A tyrosine in a helix of the target, a TsaA-like domain-containing protein, meets all three binding loops (CDRs) of the starting nanobody. Every structure and binding outcome here is computed from a model of the interface, not measured.

Target sequence: MKLTPIGTAHTEYQTKEEAPKQGKYSDKTATIEIFSEYKKGLEDVSDLEFIVVLYWQDKSDRSTLSAQPPFANREYGVFATRSPNRPNPIALCVCELVSVEDNKLEVTGLDALDGSPILDIKAYSQDIDTNKSVTKDDQ

Starting nanobody: QVQLAESGGGLVQPGGSLRLSCSASGGSFIFPSMGWYRQAPGKQRELVASIRFLLPIGTNYADSVKGRFTISRDNVEKRVYLEMNNLKPEDTAVYYCNAYRKREDYWGQGTQVTVSS

This is the structural model for those sequences.
Amino acid sequence: MKLTPIGTAHTEYQTKEEAPKQGKYSDKTATIEIFSEYKKGLEDVSDLEFIVVLYWQDKSDRSTLSAQPPFANREYGVFATRSPNRPNPIALCVCELVSVEDNKLEVTGLDALDGSPILDIKAYSQDIDTNKSVTKDDQ
Amino acid sequence: QVQLAESGGGLVQPGGSLRLSCSASGGSFIFPSMGWYRQAPGKQRELVASIRFLLPIGTNYADSVKGRFTISRDNVEKRVYLEMNNLKPEDTAVYYCNAYRKREDYWGQGTQVTVSS
Repeated sequence: MKLTPIGTAHTEYQTKEEAPKQGKYSDKTATIEIFSEYKKGLEDVSDLEFIVVLYWQDKSDRSTLSAQPPFANREYGVFATRSPNRPNPIALCVCELVSVEDNKLEVTGLDALDGSPILDIKAYSQDIDTNKSVTKDDQ
Repeated sequence: QVQLAESGGGLVQPGGSLRLSCSASGGSFIFPSMGWYRQAPGKQRELVASIRFLLPIGTNYADSVKGRFTISRDNVEKRVYLEMNNLKPEDTAVYYCNAYRKREDYWGQGTQVTVSS
């Protein structure tokens, strides 16, 4: 099995120190450029307000199975953490979609370093991605 | 129309505690983040704490409040809380709830916090 990047992130963040601090949602826009061979997949994306972006964290250490989260006093198994240092450093970021033009998406809230490979884009659904649908239970 | 409603402000002695609450109403909007800012007389409004409602989930604090203040959220009801412990006179300010969406900030009316002997 191989992952094939579908595009590239263009952000202002050249180093991890420049990326948004944990918990701060950036108001700066970033561009997700989709490679031309995948452009058809962008049909209907402009109707979305929020998208799930999966991207590759190129600078990670892929040889570890342990991580020590901030403020933790010990190491944990990496899959119990959100550490980028893991066998497959796939990051998940929910972004606000500003616009789609041709093969480019303008978004806010993307925390990727400039040049990060984009692996996938999915529609965001609050009912599925945040909590079980309380309103559906009443129907 | 989105409205933010703050509560929980008041007068406390140094070393005391307060818990601020904020709720968003008036629309079916998703806010990527919410938070608290404060403004003392003659100073610019400054960030106190913020929290993301969308992945990756996380919090951010001003250095001056780290370890003393805790922000938390109720994602279902779009509500945030600020627990303020070990309050100091320099924490005296009007505290504003903030929500962010579509590159735009929304603000509540503010709640006064006064820390005085």

Numbering runs sequentially along each chain, not by an antibody scheme. Replacements are always in the binder and are made on the current lead, initially the starting nanobody, which stays until a variant outperforms it.

Problem: Does R103→H in CDR3 make the binder–target association less stable?

Solution: Yes, predicted association becomes less stable. Arginine rests against target T29 and T108. The shorter histidine may not reach them, but the variant cannot be placed reliably on the target.

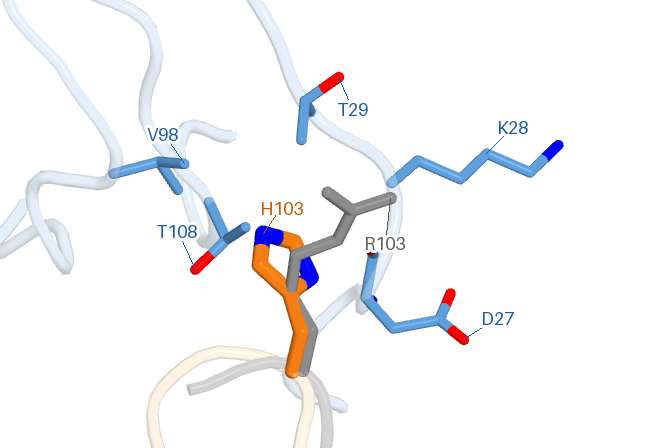
R103→H overlaid on the lead's pose, with the old side chain gray, the new one orange and target residues, including T29 and T108, blue. In every panel, a dashed line is a polar contact in that particular model; some don't hold up in repeat predictions, and the text doesn't count them.

Problem: Explain briefly how P32→Y/T59→Q/K102→N changes binding.

Solution: It erodes predicted binding. In the lead, CDR1's P32 lies against target Y25 and F50, CDR2's T59 grazes the surface, and CDR3's K102 forms a salt bridge with target E49. Asparagine cannot supply that charge, though the new contacts are uncertain.

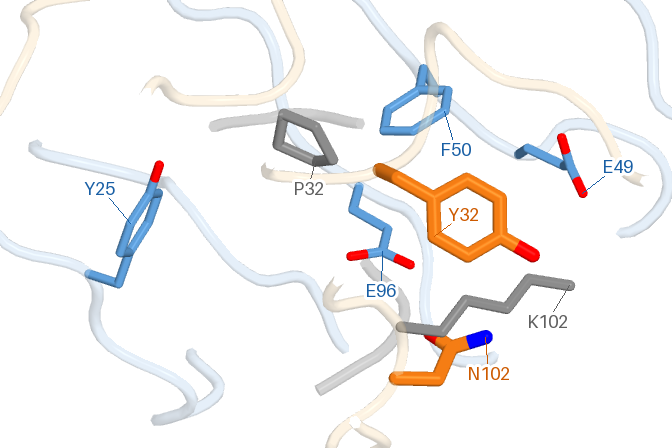
K102→N and P32→Y with target Y25, E49, F50 and E96.

Problem: True or false: I30→T/L55→W/R103→N would cost the binder some binding.

Solution: True, modelled binding is lost. CDR1's I30 covers target F50, Y124 and Q126, while CDR2's L55 meets target L92. Polar threonine or bulky tryptophan may suit this largely nonpolar patch poorly, but R103 changes too, and no dependable pose emerges.

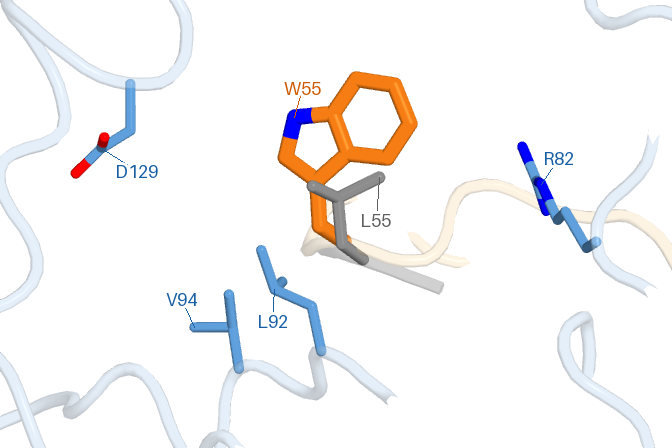
L55→W with target R82, L92 and V94.

Problem: Is the effect of R52→N/G58→I/K102→R on affinity positive, negative, or null?

Solution: Negative, by prediction. In CDR2, R52 lies against target G23 and Y25 and hydrogen-bonds to the target's V94 backbone, while G58 hardly makes contact. Asparagine may be too short to replace R52, although the variant's placement is unresolved.

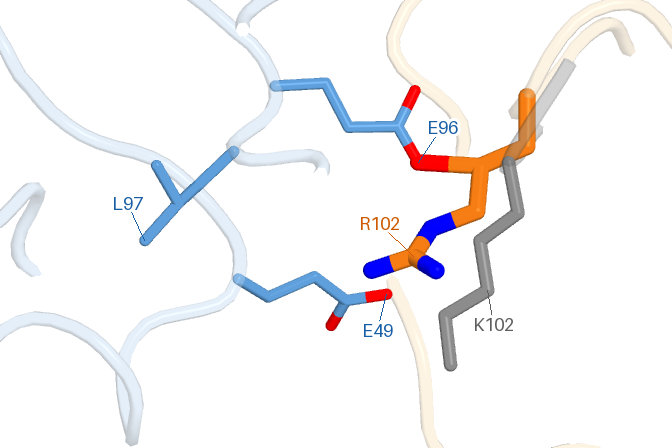
K102→R with target E49, E96 and L97.

Problem: Does P32→L/I51→L/R52→I make the association less stable?

Solution: Yes, computed stability falls. CDR2's I51 only brushes target G23, so suspicion falls on P32 and R52, which both touch target Y25. Isoleucine cannot make arginine's side-chain hydrogen bond, but no trustworthy pose confirms this explanation.

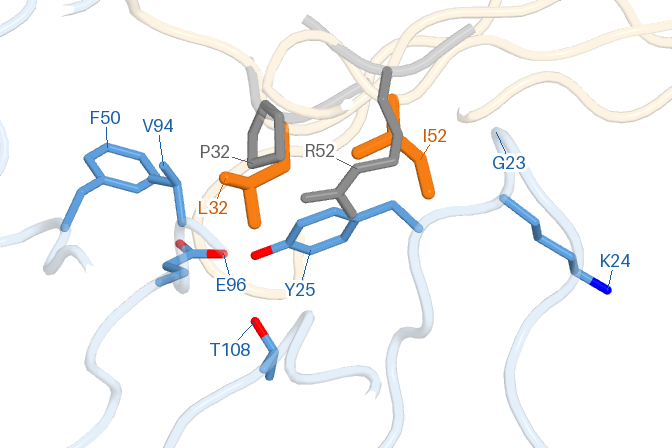
R52→I and P32→L overlaid near target Y25, F50 and V94.

Problem: Explain briefly how P32→L/S50→D/G58→H changes binding.

Solution: It weakens predicted binding. P32's rigid ring leaves target Y25 and F50, and CDR2's S50, which hydrogen-bonds to the target's G23 backbone, becomes charged. Without a settled pose, neither effect can be separated from the added histidine.

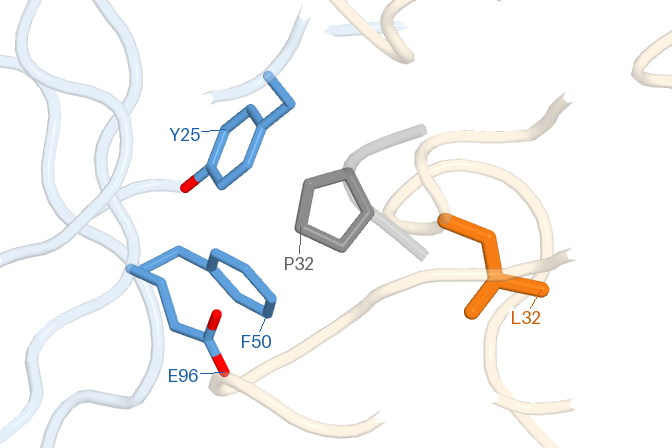
P32→L overlaid near target Y25, F50 and E96.

Problem: True or false: R52→E/L55→E/R101→A would cost some binding.

Solution: True, a loss is predicted. CDR3's R101 gives up its salt bridge with target E49, and acids replace the CDR2 residues beside target Y25, L92 and V94. Burying charge there is plausibly costly, though the new arrangement is unknown.

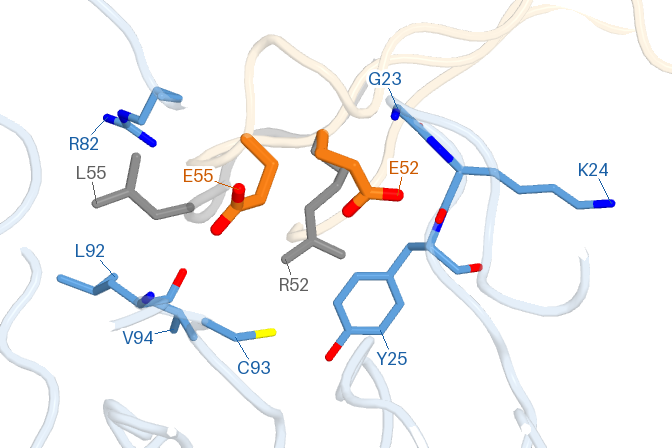
R52→E and L55→E overlaid near target Y25, L92 and V94.

Problem: Is the effect of L54→Y/G58→S/R101→Y on affinity positive, negative, or null?

Solution: Negative in the model. CDR2's L54 nestles among target F50, V94 and Y124, where tyrosine may be too large. R101's pairing with target E49 also goes, and no reliable pose distinguishes the causes.

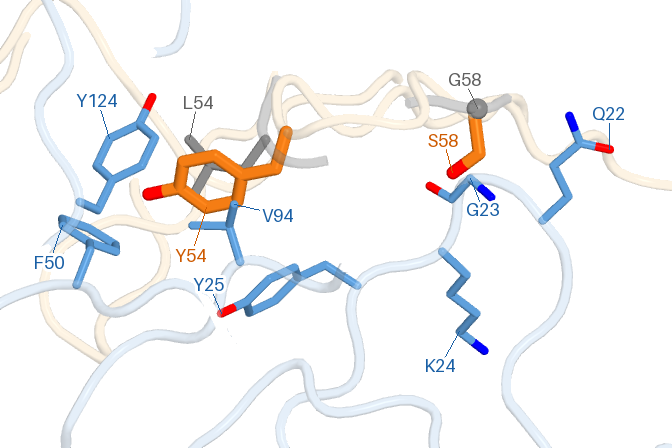
L54→Y and G58→S overlaid near target G23, F50, V94 and Y124.

Problem: Does L55→V make the association less stable?

Solution: Yes, it is expected to be less stable. Leucine touches target L92, and its backbone hydrogen-bonds to that of target V94. Valine branches close to the backbone and might disturb this pairing, but its contacts are unresolved.

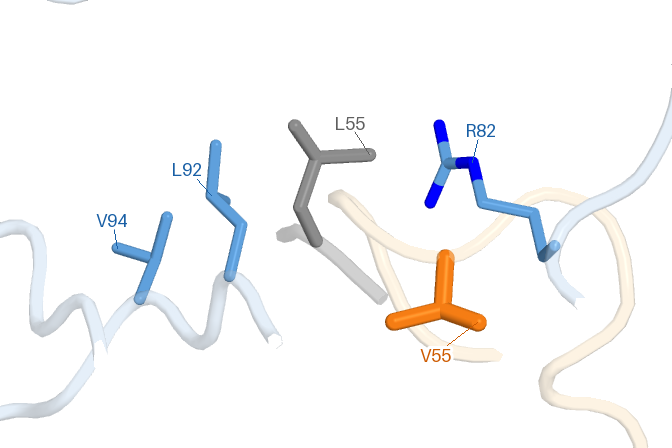
L55→V overlaid near target R82, L92 and V94.

Problem: Explain briefly how K102→Q changes binding.

Solution: It erodes modelled binding. Lysine pairs with target E49 and lies along target E96, with a backbone hydrogen bond there. Its length or charge may matter, though glutamine's placement is too uncertain to say which.

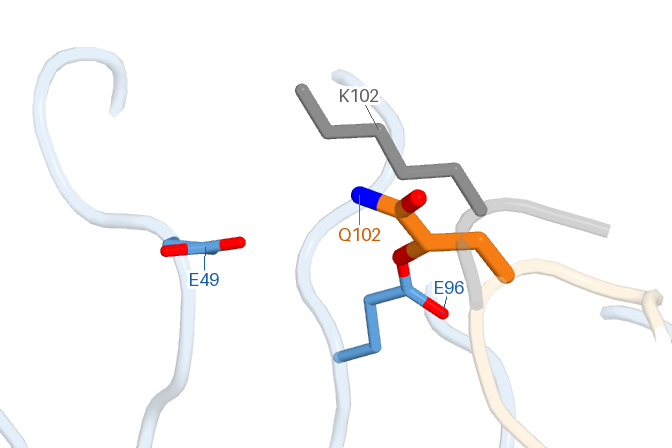
K102→Q with target E49 and E96.

Problem: True or false: R103→Q would cost some binding.

Solution: True, predicted binding drops. As with histidine, no firm pose is found, suggesting that arginine's reach or charge helps CDR3 settle against target T29 and T108.

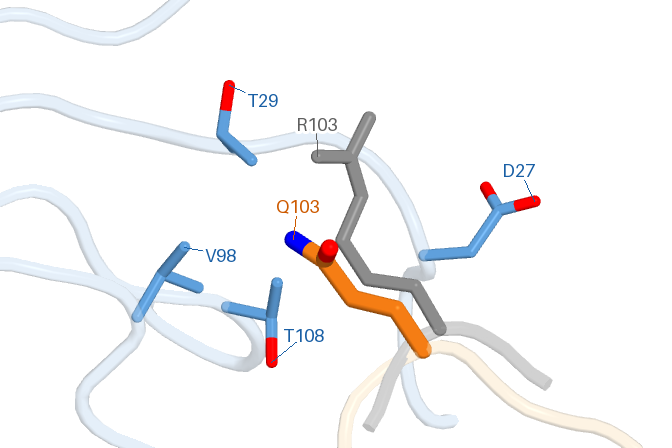
R103→Q overlaid near target D27, T29 and T108.

Problem: Is the effect of L55→P on affinity positive, negative, or null?

Solution: Positive, by prediction, and this variant becomes the current lead. Proline keeps the backbone hydrogen bond with target V94 and trades contact with target L92 for V94 and Y124. Its ring may hold CDR2 in a suitable shape, which valine would not. Elsewhere, binder S33 reaches target Y25. The gain comes even though binder K102 loses its salt bridge and binder D105 approaches the like-charged target D27.

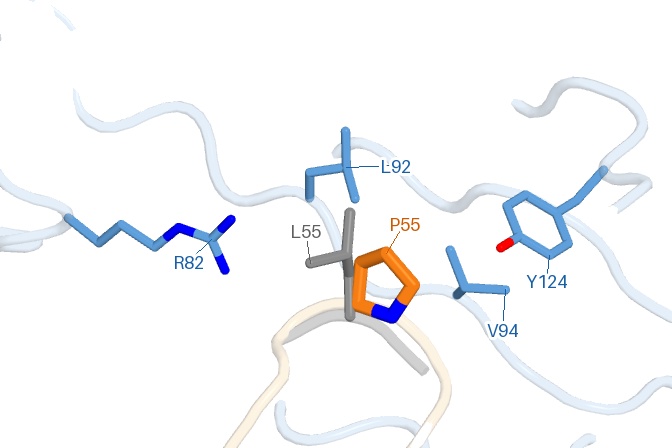
L55→P with target L92, V94 and Y124.

Problem: Does S33→A/S50→W/G58→R make the association less stable?

Solution: No, predicted association becomes far more stable, and all three replacements carry forward. CDR1's A33 touches target Y25 as serine does. Positions 50 and 58 previously only skim target G23; in the shifted pose, W50 lies against target Y25 and R58 forms salt bridges with target D111 and D137. Binder R52 also gains a hydrogen bond to target Y25. Aromatic packing and charge pairing probably both help, but neither is isolated.

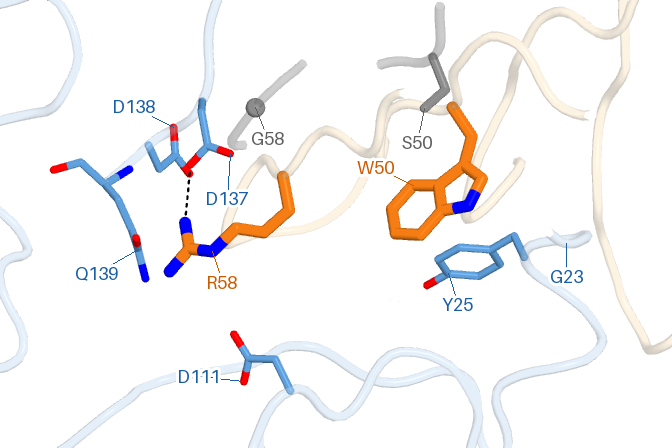
G58→R and S50→W with target Y25, D111 and D137.

Problem: Explain briefly how F53→I/R58→V/K102→I changes binding.

Solution: It reduces computed binding. CDR2's position 53 loses its faint touch on target Q126, and V58 forfeits the salt bridges to target D111 and D137. I102 keeps the backbone bond to target E96 but moves from target E49 onto E96 and T108. The lost charge pairs are a likely cause, although the pose also shifts and binder Y100 leaves target E96.

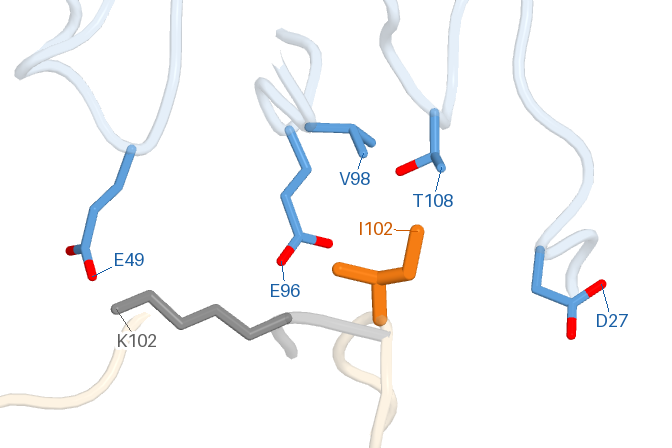
K102→I with target E49, E96 and T108.

Problem: True or false: S28→K/Y100→D/R101→A would cost some binding.

Solution: False; it gains predicted binding and becomes the current lead. In CDR3, Y100 spans target Y25, S26, E96 and T108. As the pose shifts, D100 instead forms a salt bridge with target K24 and hydrogen-bonds to the target's Y25 and S26 backbone and S26 side chain. This network may outweigh A101's loss of the salt bridge with target E49. CDR1's position 28 makes no lasting contact before or after.

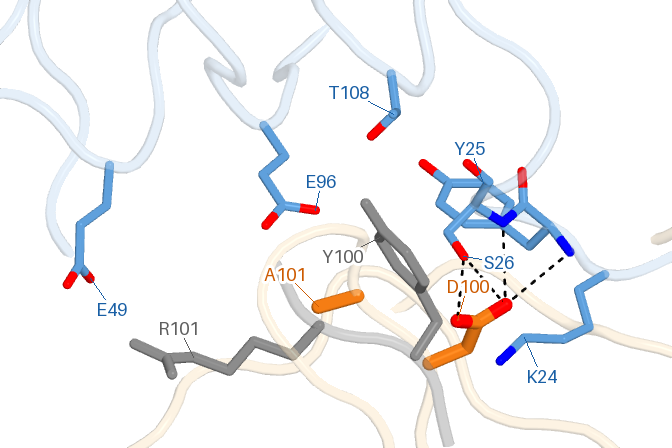
Y100→D and R101→A with target K24, Y25, S26 and E49.

Problem: Is the effect of D100→Q on affinity positive, negative, or null?

Solution: Negative, as modelled. Glutamine merely rests on target Y25, without aspartate's salt bridge or hydrogen bonds, and the shifted pose takes binder K102 off target S26 and V98. A short, charged hydrogen-bond acceptor appears to suit this spot.

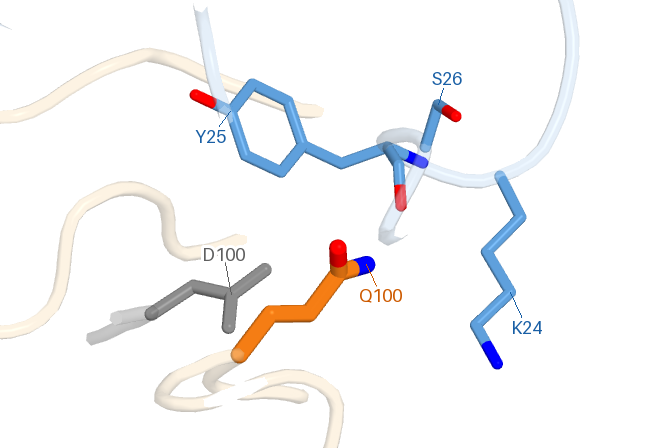
D100→Q with target K24, Y25 and S26.

Problem: Does W50→S/R52→Q/K102→R make the association less stable?

Solution: Yes, far less stable in the prediction. W50 covers target P20 and Y25, R52 bonds to target Y25 and V94, and K102 lies across target S26, V98 and T108. Shrinking the side chains around target Y25 may be responsible, but no credible pose remains to check.

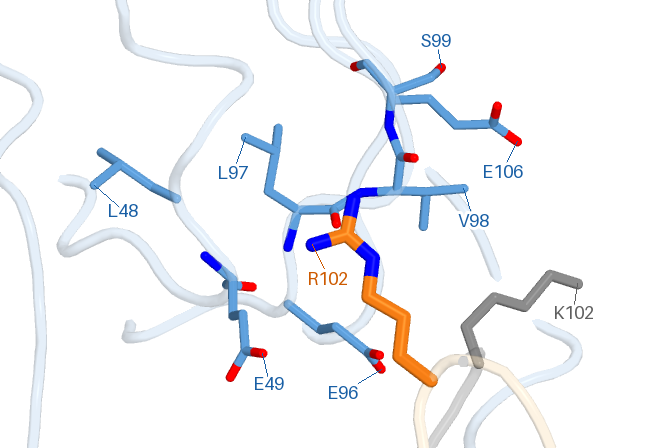
K102→R overlaid near target E49, E96 and V98.

Problem: Explain briefly how R52→S changes binding.

Solution: It sharply erodes predicted binding. Arginine links target Y25 to the target's V94 backbone through hydrogen bonds, a span serine is probably too short to cover. This replacement alone leaves the binder without a well-defined pose.

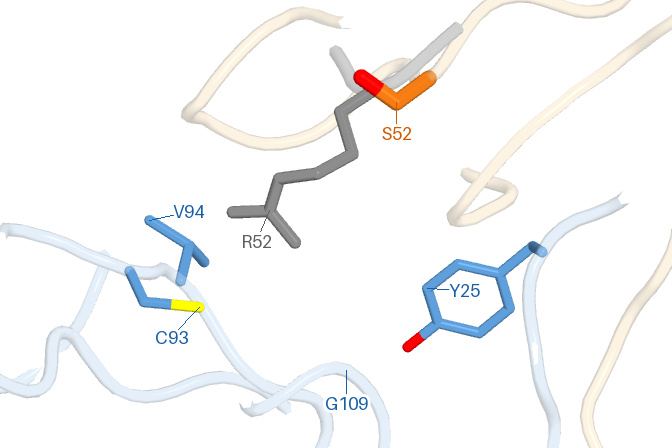
R52→S with target Y25, C93, V94 and G109.

The best design overall carries S28→K/S33→A/S50→W/L55→P/G58→R/Y100→D/R101→A. It is predicted to bind far better than the start, with a confidently modelled interface.

Final sequence: QVQLAESGGGLVQPGGSLRLSCSASGGKFIFPAMGWYRQAPGKQRELVAWIRFLPPIRTNYADSVKGRFTISRDNVEKRVYLEMNNLKPEDTAVYYCNADAKREDYWGQGTQVTVSS

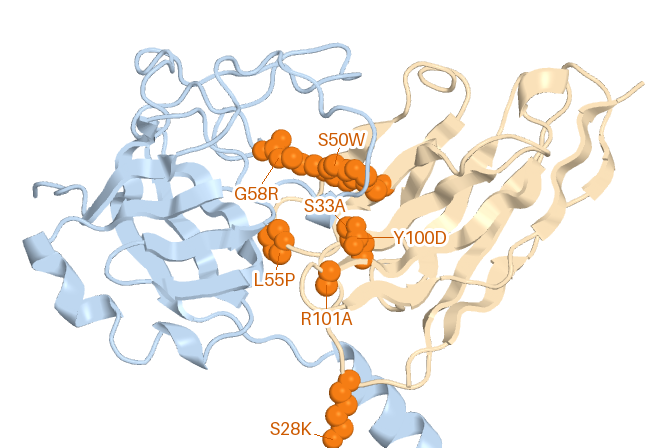
The final complex, with the target pale blue, the binder pale orange and side chains that differ from the start as orange spheres.

The predictions favor a binder that surrounds target Y25 with P32, A33, an aromatic W50 and, most clearly, the long, hydrogen-bonding R52. They favor proline at 55, pairing with the target's V94 backbone, and retain nonpolar I30 and L54 against target F50. Around this core they favor complementary charges: R58 for target D111, D100 and D105 for target K24, and R103 for target E96, with K102 stretched across target V98 and T108.

Single replacements argue against serine at binder position 52, valine at 55, glutamine at 100, 102 or 103, and histidine at 103. Bulkier residues at 32 or 54 and acids in CDR2 also look unfavorable, though they are tested only alongside other changes.